Client: A lone arginine on a strand stands out in this site, which is otherwise made of helices and loop. The target is a DUF3870 domain-containing protein from unclassified Phascolarctobacterium, and the binder is an antibody Fv.

Target: MLDATQRSSVIFSAYAKLPSGITAYEVHKVIGVVVEIDMHTGRILQAECTLATKLASDFIAKMLVGYNMNDGLDELNAMIEKHYQASAKKAVLTAVRMLNDKFISHKNGEGIDYYD

Starting binder: VH: EVQLQQSGPELVQPGASVKISCKTSGYNITSFKIHWVKQSHGKSLEWIGGINPKTGRTSYKQSFKDKATLTVDKSSSTAYMELNSLTSEDSAVYYCATFLGTYWGQGTLVTVSA VL: DILLTQSPAILSVSPGERVSFSCRASQSVVAALHWFQQRINGSPRLLIEYADLLASGIPSRFSGSGSGTDFTLTINSVESEDIADYYCQQNFGDPYTFGSGTKLEIK

Consultant: All structures and binding changes here are computed, with no measurement to confirm them. Numbering runs sequentially along each chain; H: and L: mark the heavy and light chains, and target residues have no prefix. That arginine is R43. The light chain meets it, a loop around V65 and helical residues including K62 and K82, while the heavy chain faces acidic D71, D74 and E75.

Client: What do L:V30→Y and L:F92→L do?

Consultant: Predicted binding is improved, and this variant becomes the incumbent. Both positions still rest against V65, although L:L92 lacks the phenylalanine's G66 contact and backbone hydrogen bond to R43 in this model. H:K33 also settles against D71. The larger ring and smaller leucine may share the space around V65 better, but neither edit is isolated.

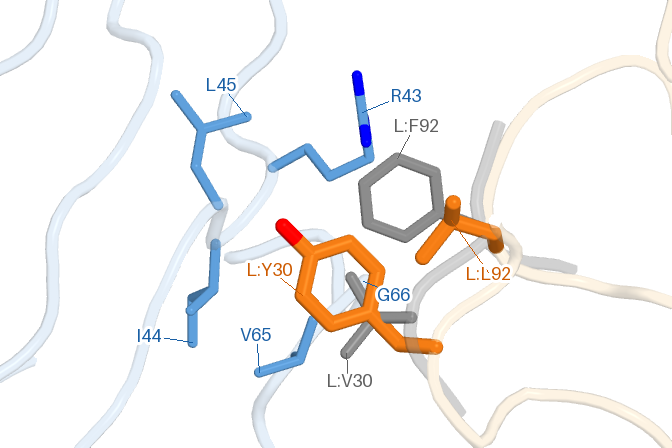
L:F92→L and L:V30→Y near R43, V65 and G66, with old side chains gray, new ones orange and target residues blue. Dashes in these pictures mark polar contacts in a single prediction; only those that persist from model to model count as bonds in the text.

Client: How about H:L100→I, L:E49→Y, L:L53→R and L:L92→F?

Consultant: The set is predicted to be severely damaging. No reliable pose emerges, so only the old contacts offer clues. Tyrosine cannot replace L:E49's salt bridge to K82, and arginine puts a charge where L:L53 lies against F59 and H83. H:L100 has no steady contact to lose, and L:L92→F restores the starting residue.

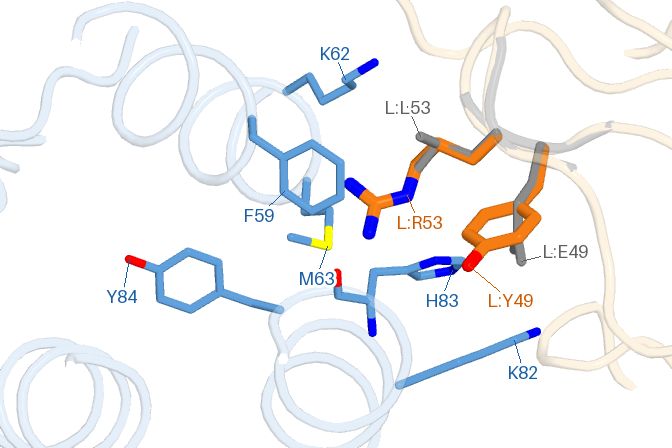
L:L53→R and L:E49→Y, laid onto the incumbent's pose, near F59, K82 and H83.

Client: And H:F32→E, H:F99→M, H:L100→V and L:L92→F?

Consultant: Predicted binding is sharply reduced, and the placement is uncertain. In the incumbent, H:F32 covers E75 and A78, and H:F99 also touches A78. Glutamate at H:32 would trade that cover for a negative charge beside E75, a plausible culprit among these edits.

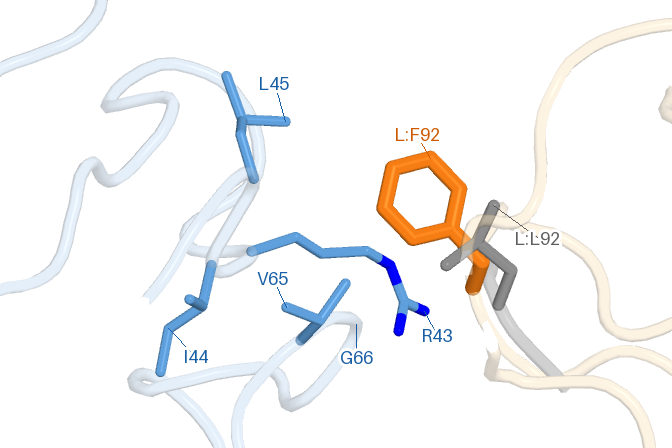
L:L92→F near R43, V65 and G66.

Client: What happens with H:K33→Y and L:Y30→G?

Consultant: This pair is predicted to be highly damaging and yields no trustworthy complex. H:K33 makes a salt bridge to D71 and a backbone hydrogen bond to E75, and tyrosine lacks the charge for the bridge. Glycine, meanwhile, leaves no side chain to meet V65.

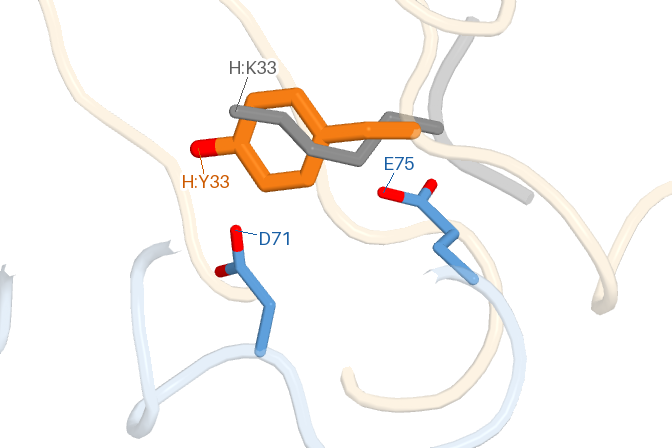
H:K33→Y beside D71 and E75.

Client: Take H:T30→G, H:F32→L, H:F99→W and L:L92→D.

Consultant: Predicted binding is greatly reduced, with no dependable pose. H:T30 only grazes D74, so the other edits are likelier causes. Both rings over A78 change size, and aspartate brings charge to L:L92's nonpolar contact with V65.

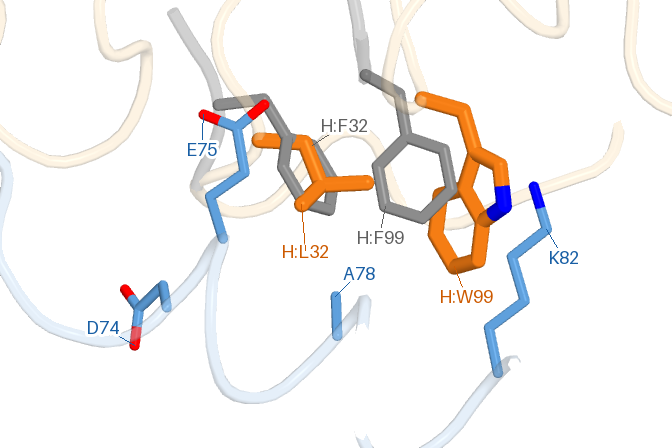
H:F99→W and H:F32→L near E75, A78 and K82.

Client: What if L:L92→D comes with just H:F32→P?

Consultant: That too is predicted to be very damaging, and the binder cannot be placed with confidence. Proline removes the ring over E75 and A78 and constrains the loop's backbone. Aspartate may suit V65 poorly despite R43 nearby, though the effects cannot be separated.

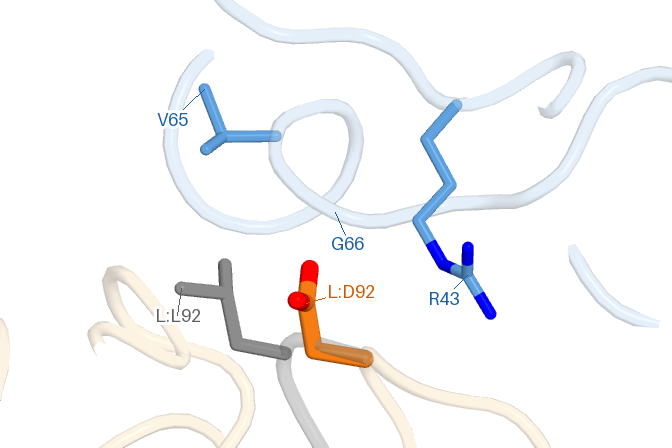
L:L92→D near R43, V65 and G66.

Client: How do H:K33→R and L:Y50→L fare?

Consultant: Predicted binding is reduced by a wide margin, without a credible pose. Arginine keeps the charge, but its broader tip may not fit where lysine lies along D71 and E75. Leucine removes the ring that spans K62, M63 and M79. Either could be responsible.

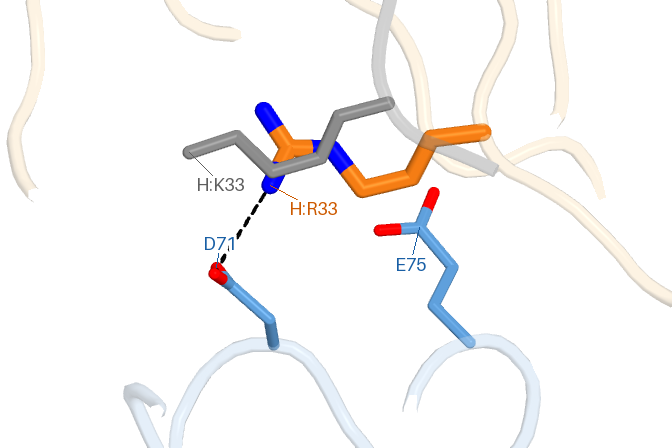
H:K33→R beside D71 and E75.

Client: And L:Y50→N with L:L53→A?

Consultant: They are predicted to be heavily damaging, leaving the binding geometry unresolved. The old side chains cover a largely hydrophobic patch: L:Y50 against M63, M79 and K62, and L:L53 against F59 and H83. A small amide and a methyl group probably leave much of it bare.

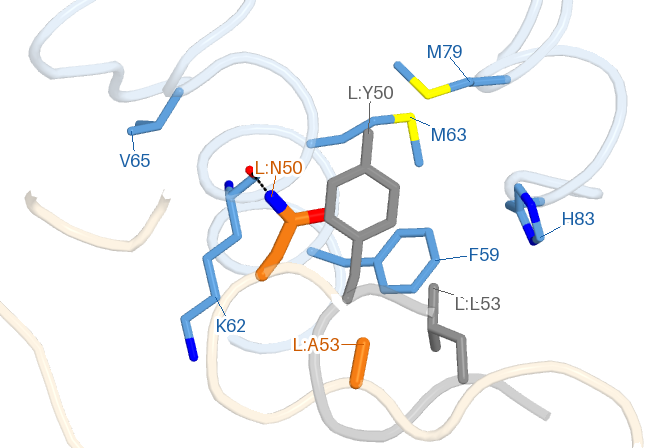
L:Y50→N and L:L53→A near F59, K62, M63, M79 and H83.

Client: What about H:K54→Q and L:E49→K?

Consultant: Predicted binding is drastically reduced, and no convincing arrangement appears. Glutamine gives up H:K54's salt bridge to D74. L:E49, a framework residue, pairs with K82 and hydrogen-bonds to H83, so lysine there would probably turn attraction into repulsion.

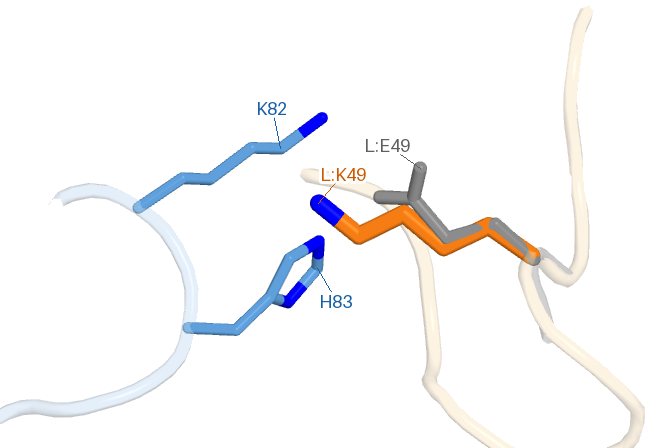
L:E49→K, laid onto the incumbent's pose, beside K82 and H83.

Client: Consider H:F32→N, H:K33→S, L:Y50→L and L:L53→W.

Consultant: The combination is predicted to be damaging. The pose shifts, with H:S33 hydrogen-bonding to D71 and H:N32 only brushing D71 and E75. L:L50 keeps the tyrosine's partners, and L:W53 spreads across the hydrophobic patch. However, the salt bridges from H:K33 and H:R57 to D71 and from L:E49 to K82 disappear, and H:R57 approaches the like-charged K107. The added contact apparently cannot repay those losses.

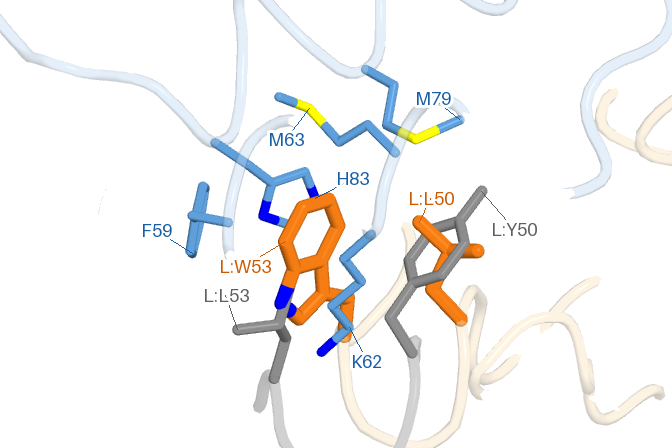
L:L53→W and L:Y50→L near F59, K62, M63, M79 and H83.

Client: What comes of L:Y50→F and L:A55→E?

Consultant: This variant is predicted to be advantageous and takes over as the incumbent. Phenylalanine still covers K62, M63 and M79, so the hydroxyl looks dispensable. Where alanine has no steady contact, L:E55 forms a salt bridge to K82. That pairing is a reasonable explanation, although the ring edit may contribute.

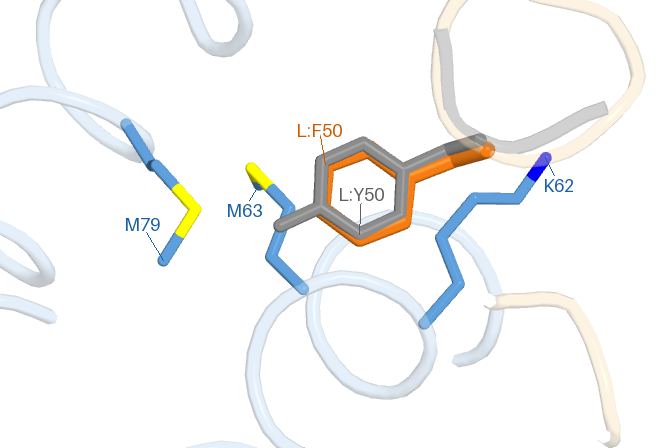
L:Y50→F against K62, M63 and M79.

Client: How about H:T55→N, H:T58→I, H:F99→L and H:T102→S?

Consultant: Predicted binding is improved, and all four edits carry forward in the new incumbent. H:N55 gains a hydrogen bond to N70's backbone, H:R57 comes against N70, and L:A31 meets K62. Yet H:L99 loses contact with A78 and K82, H:S102 gives up the threonine's hydrogen bond to K82, and H:58 stays off the target. The gains near N70 may outweigh the losses, but the contacts do not settle it.

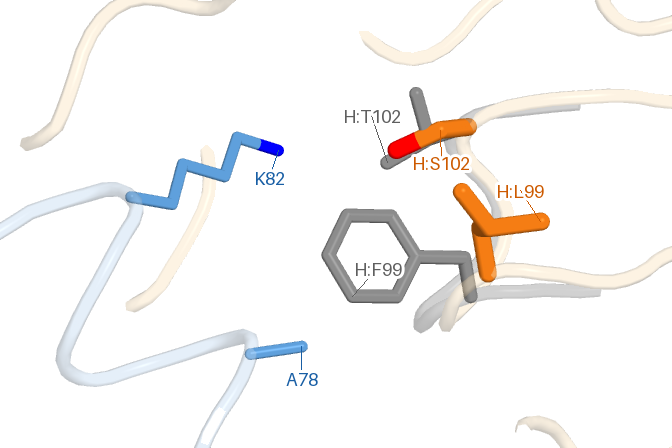
H:F99→L and H:T102→S near A78 and K82.

Client: And H:T30→N with L:L53→G?

Consultant: Predicted binding is reduced. H:30 skims D74 with either side chain, and H:S31 gains a contact there. Glycine loses the leucine's hold on F59, K62 and H83, which seems the likelier cost.

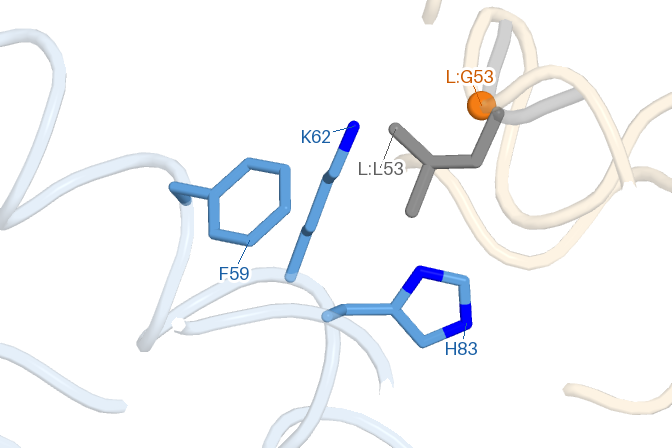
L:L53→G near F59, K62 and H83.

Client: What do L:Y30→D and L:A31→L bring?

Consultant: The pair is predicted to be damaging. The positions keep their respective partners, V65 and K62, but L:F50 loses a backbone hydrogen bond to K62 that it makes in the incumbent. Aspartate may be a poor neighbor for valine, or the bulkier leucine may nudge K62 away.

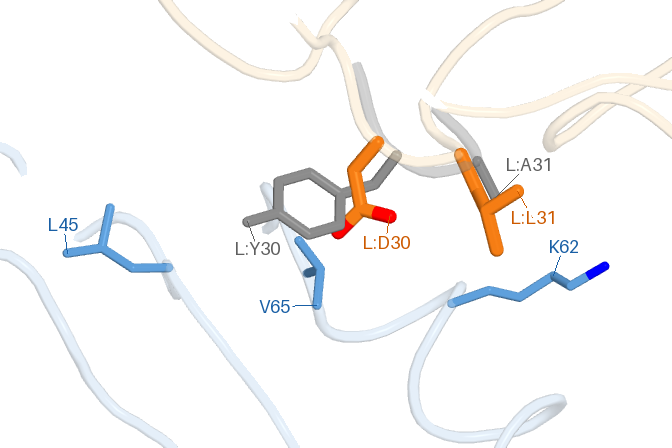
L:Y30→D and L:A31→L near L45, K62 and V65.

Client: What of H:F32→W, H:R57→K, L:E49→W and L:L92→F?

Consultant: Predicted binding is steeply reduced. H:W32 keeps E75 and A78, while L:F92 trades V65 for G66. L:W49 lies against M79, K82 and H83 and still hydrogen-bonds to H83, but cannot form the K82 salt bridge. H:K57 loses both N70 and the bridge to D71, and the hydrogen bonds from H:N55 and L:F50 vanish. Bulk seems a poor substitute for these polar links.

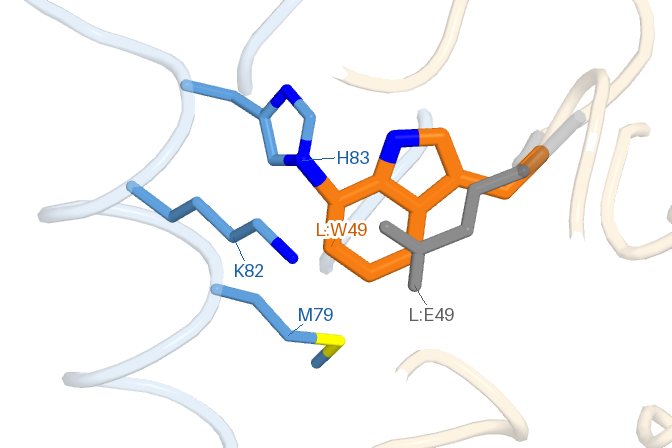
L:E49→W beside M79, K82 and H83.

Client: And L:Y30→F with L:D94→Y?

Consultant: These edits are predicted to be damaging. L:F30 keeps V65 and adds K62, but L:Y94 makes only glancing contact with R43 and D71. Losing the aspartate's salt bridge to R43 is the more likely cause.

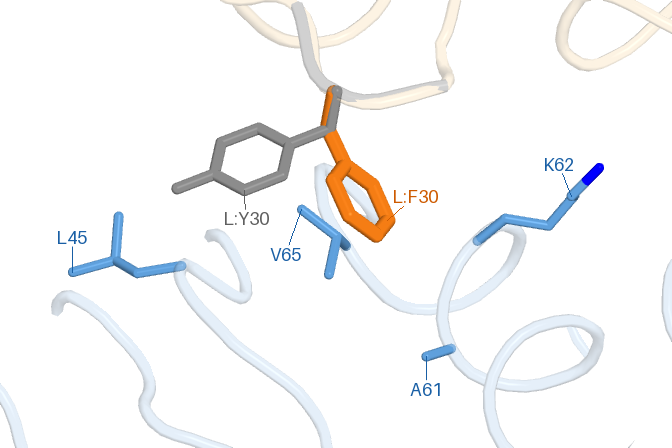
L:Y30→F near L45, A61, K62 and V65.

Client: Which design is best overall?

Consultant: The incumbent carrying L:V30→Y, L:Y50→F, L:A55→E, L:F92→L, H:T55→N, H:T58→I, H:F99→L and H:T102→S. Its predicted binding is greatly improved over the start, with moderate confidence in the modelled interface.

Final binder: VH: EVQLQQSGPELVQPGASVKISCKTSGYNITSFKIHWVKQSHGKSLEWIGGINPKNGRISYKQSFKDKATLTVDKSSSTAYMELNSLTSEDSAVYYCATLLGSYWGQGTLVTVSA VL: DILLTQSPAILSVSPGERVSFSCRASQSVYAALHWFQQRINGSPRLLIEFADLLESGIPSRFSGSGSGTDFTLTINSVESEDIADYYCQQNLGDPYTFGSGTKLEIK

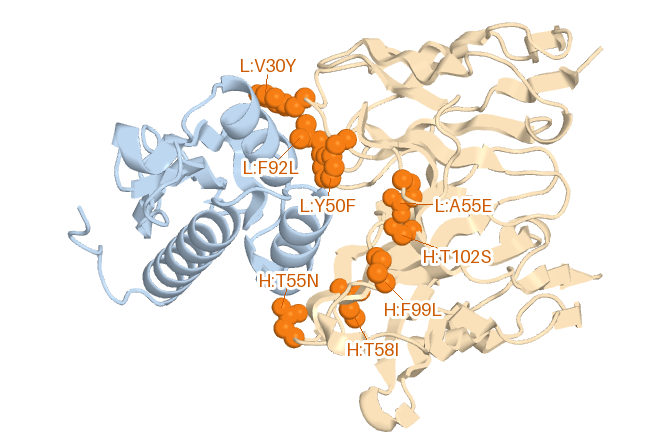
The whole final complex, with the target pale blue, the binder pale orange and side chains that differ from the start as orange spheres.

Client: So what does this target want from a binder?

Consultant: The predictions favor matched charges around a hydrophobic patch. On the heavy chain, that means H:K33 and H:R57 for D71, H:K54 for D74, and asparagines at H:52 and H:55 for the backbone of D71 and N70. On the light chain, it means L:E49 and L:E55 for K82, L:D52 for K62 and L:D94 for R43.

For nonpolar contact, they favor phenylalanine at L:50 over the methionines, leucine at L:53 against F59, L:Y30 and L:L92 around V65, and H:F32 over E75 and A78, with H:L100 reaching M79.

They disfavor trading those salt bridges for bulk, stripping down L:50 or L:53, and putting acids beside V65 or E75. Even lysine–arginine swaps deserve caution. Because every variant combines edits, these preferences for individual positions remain inferences.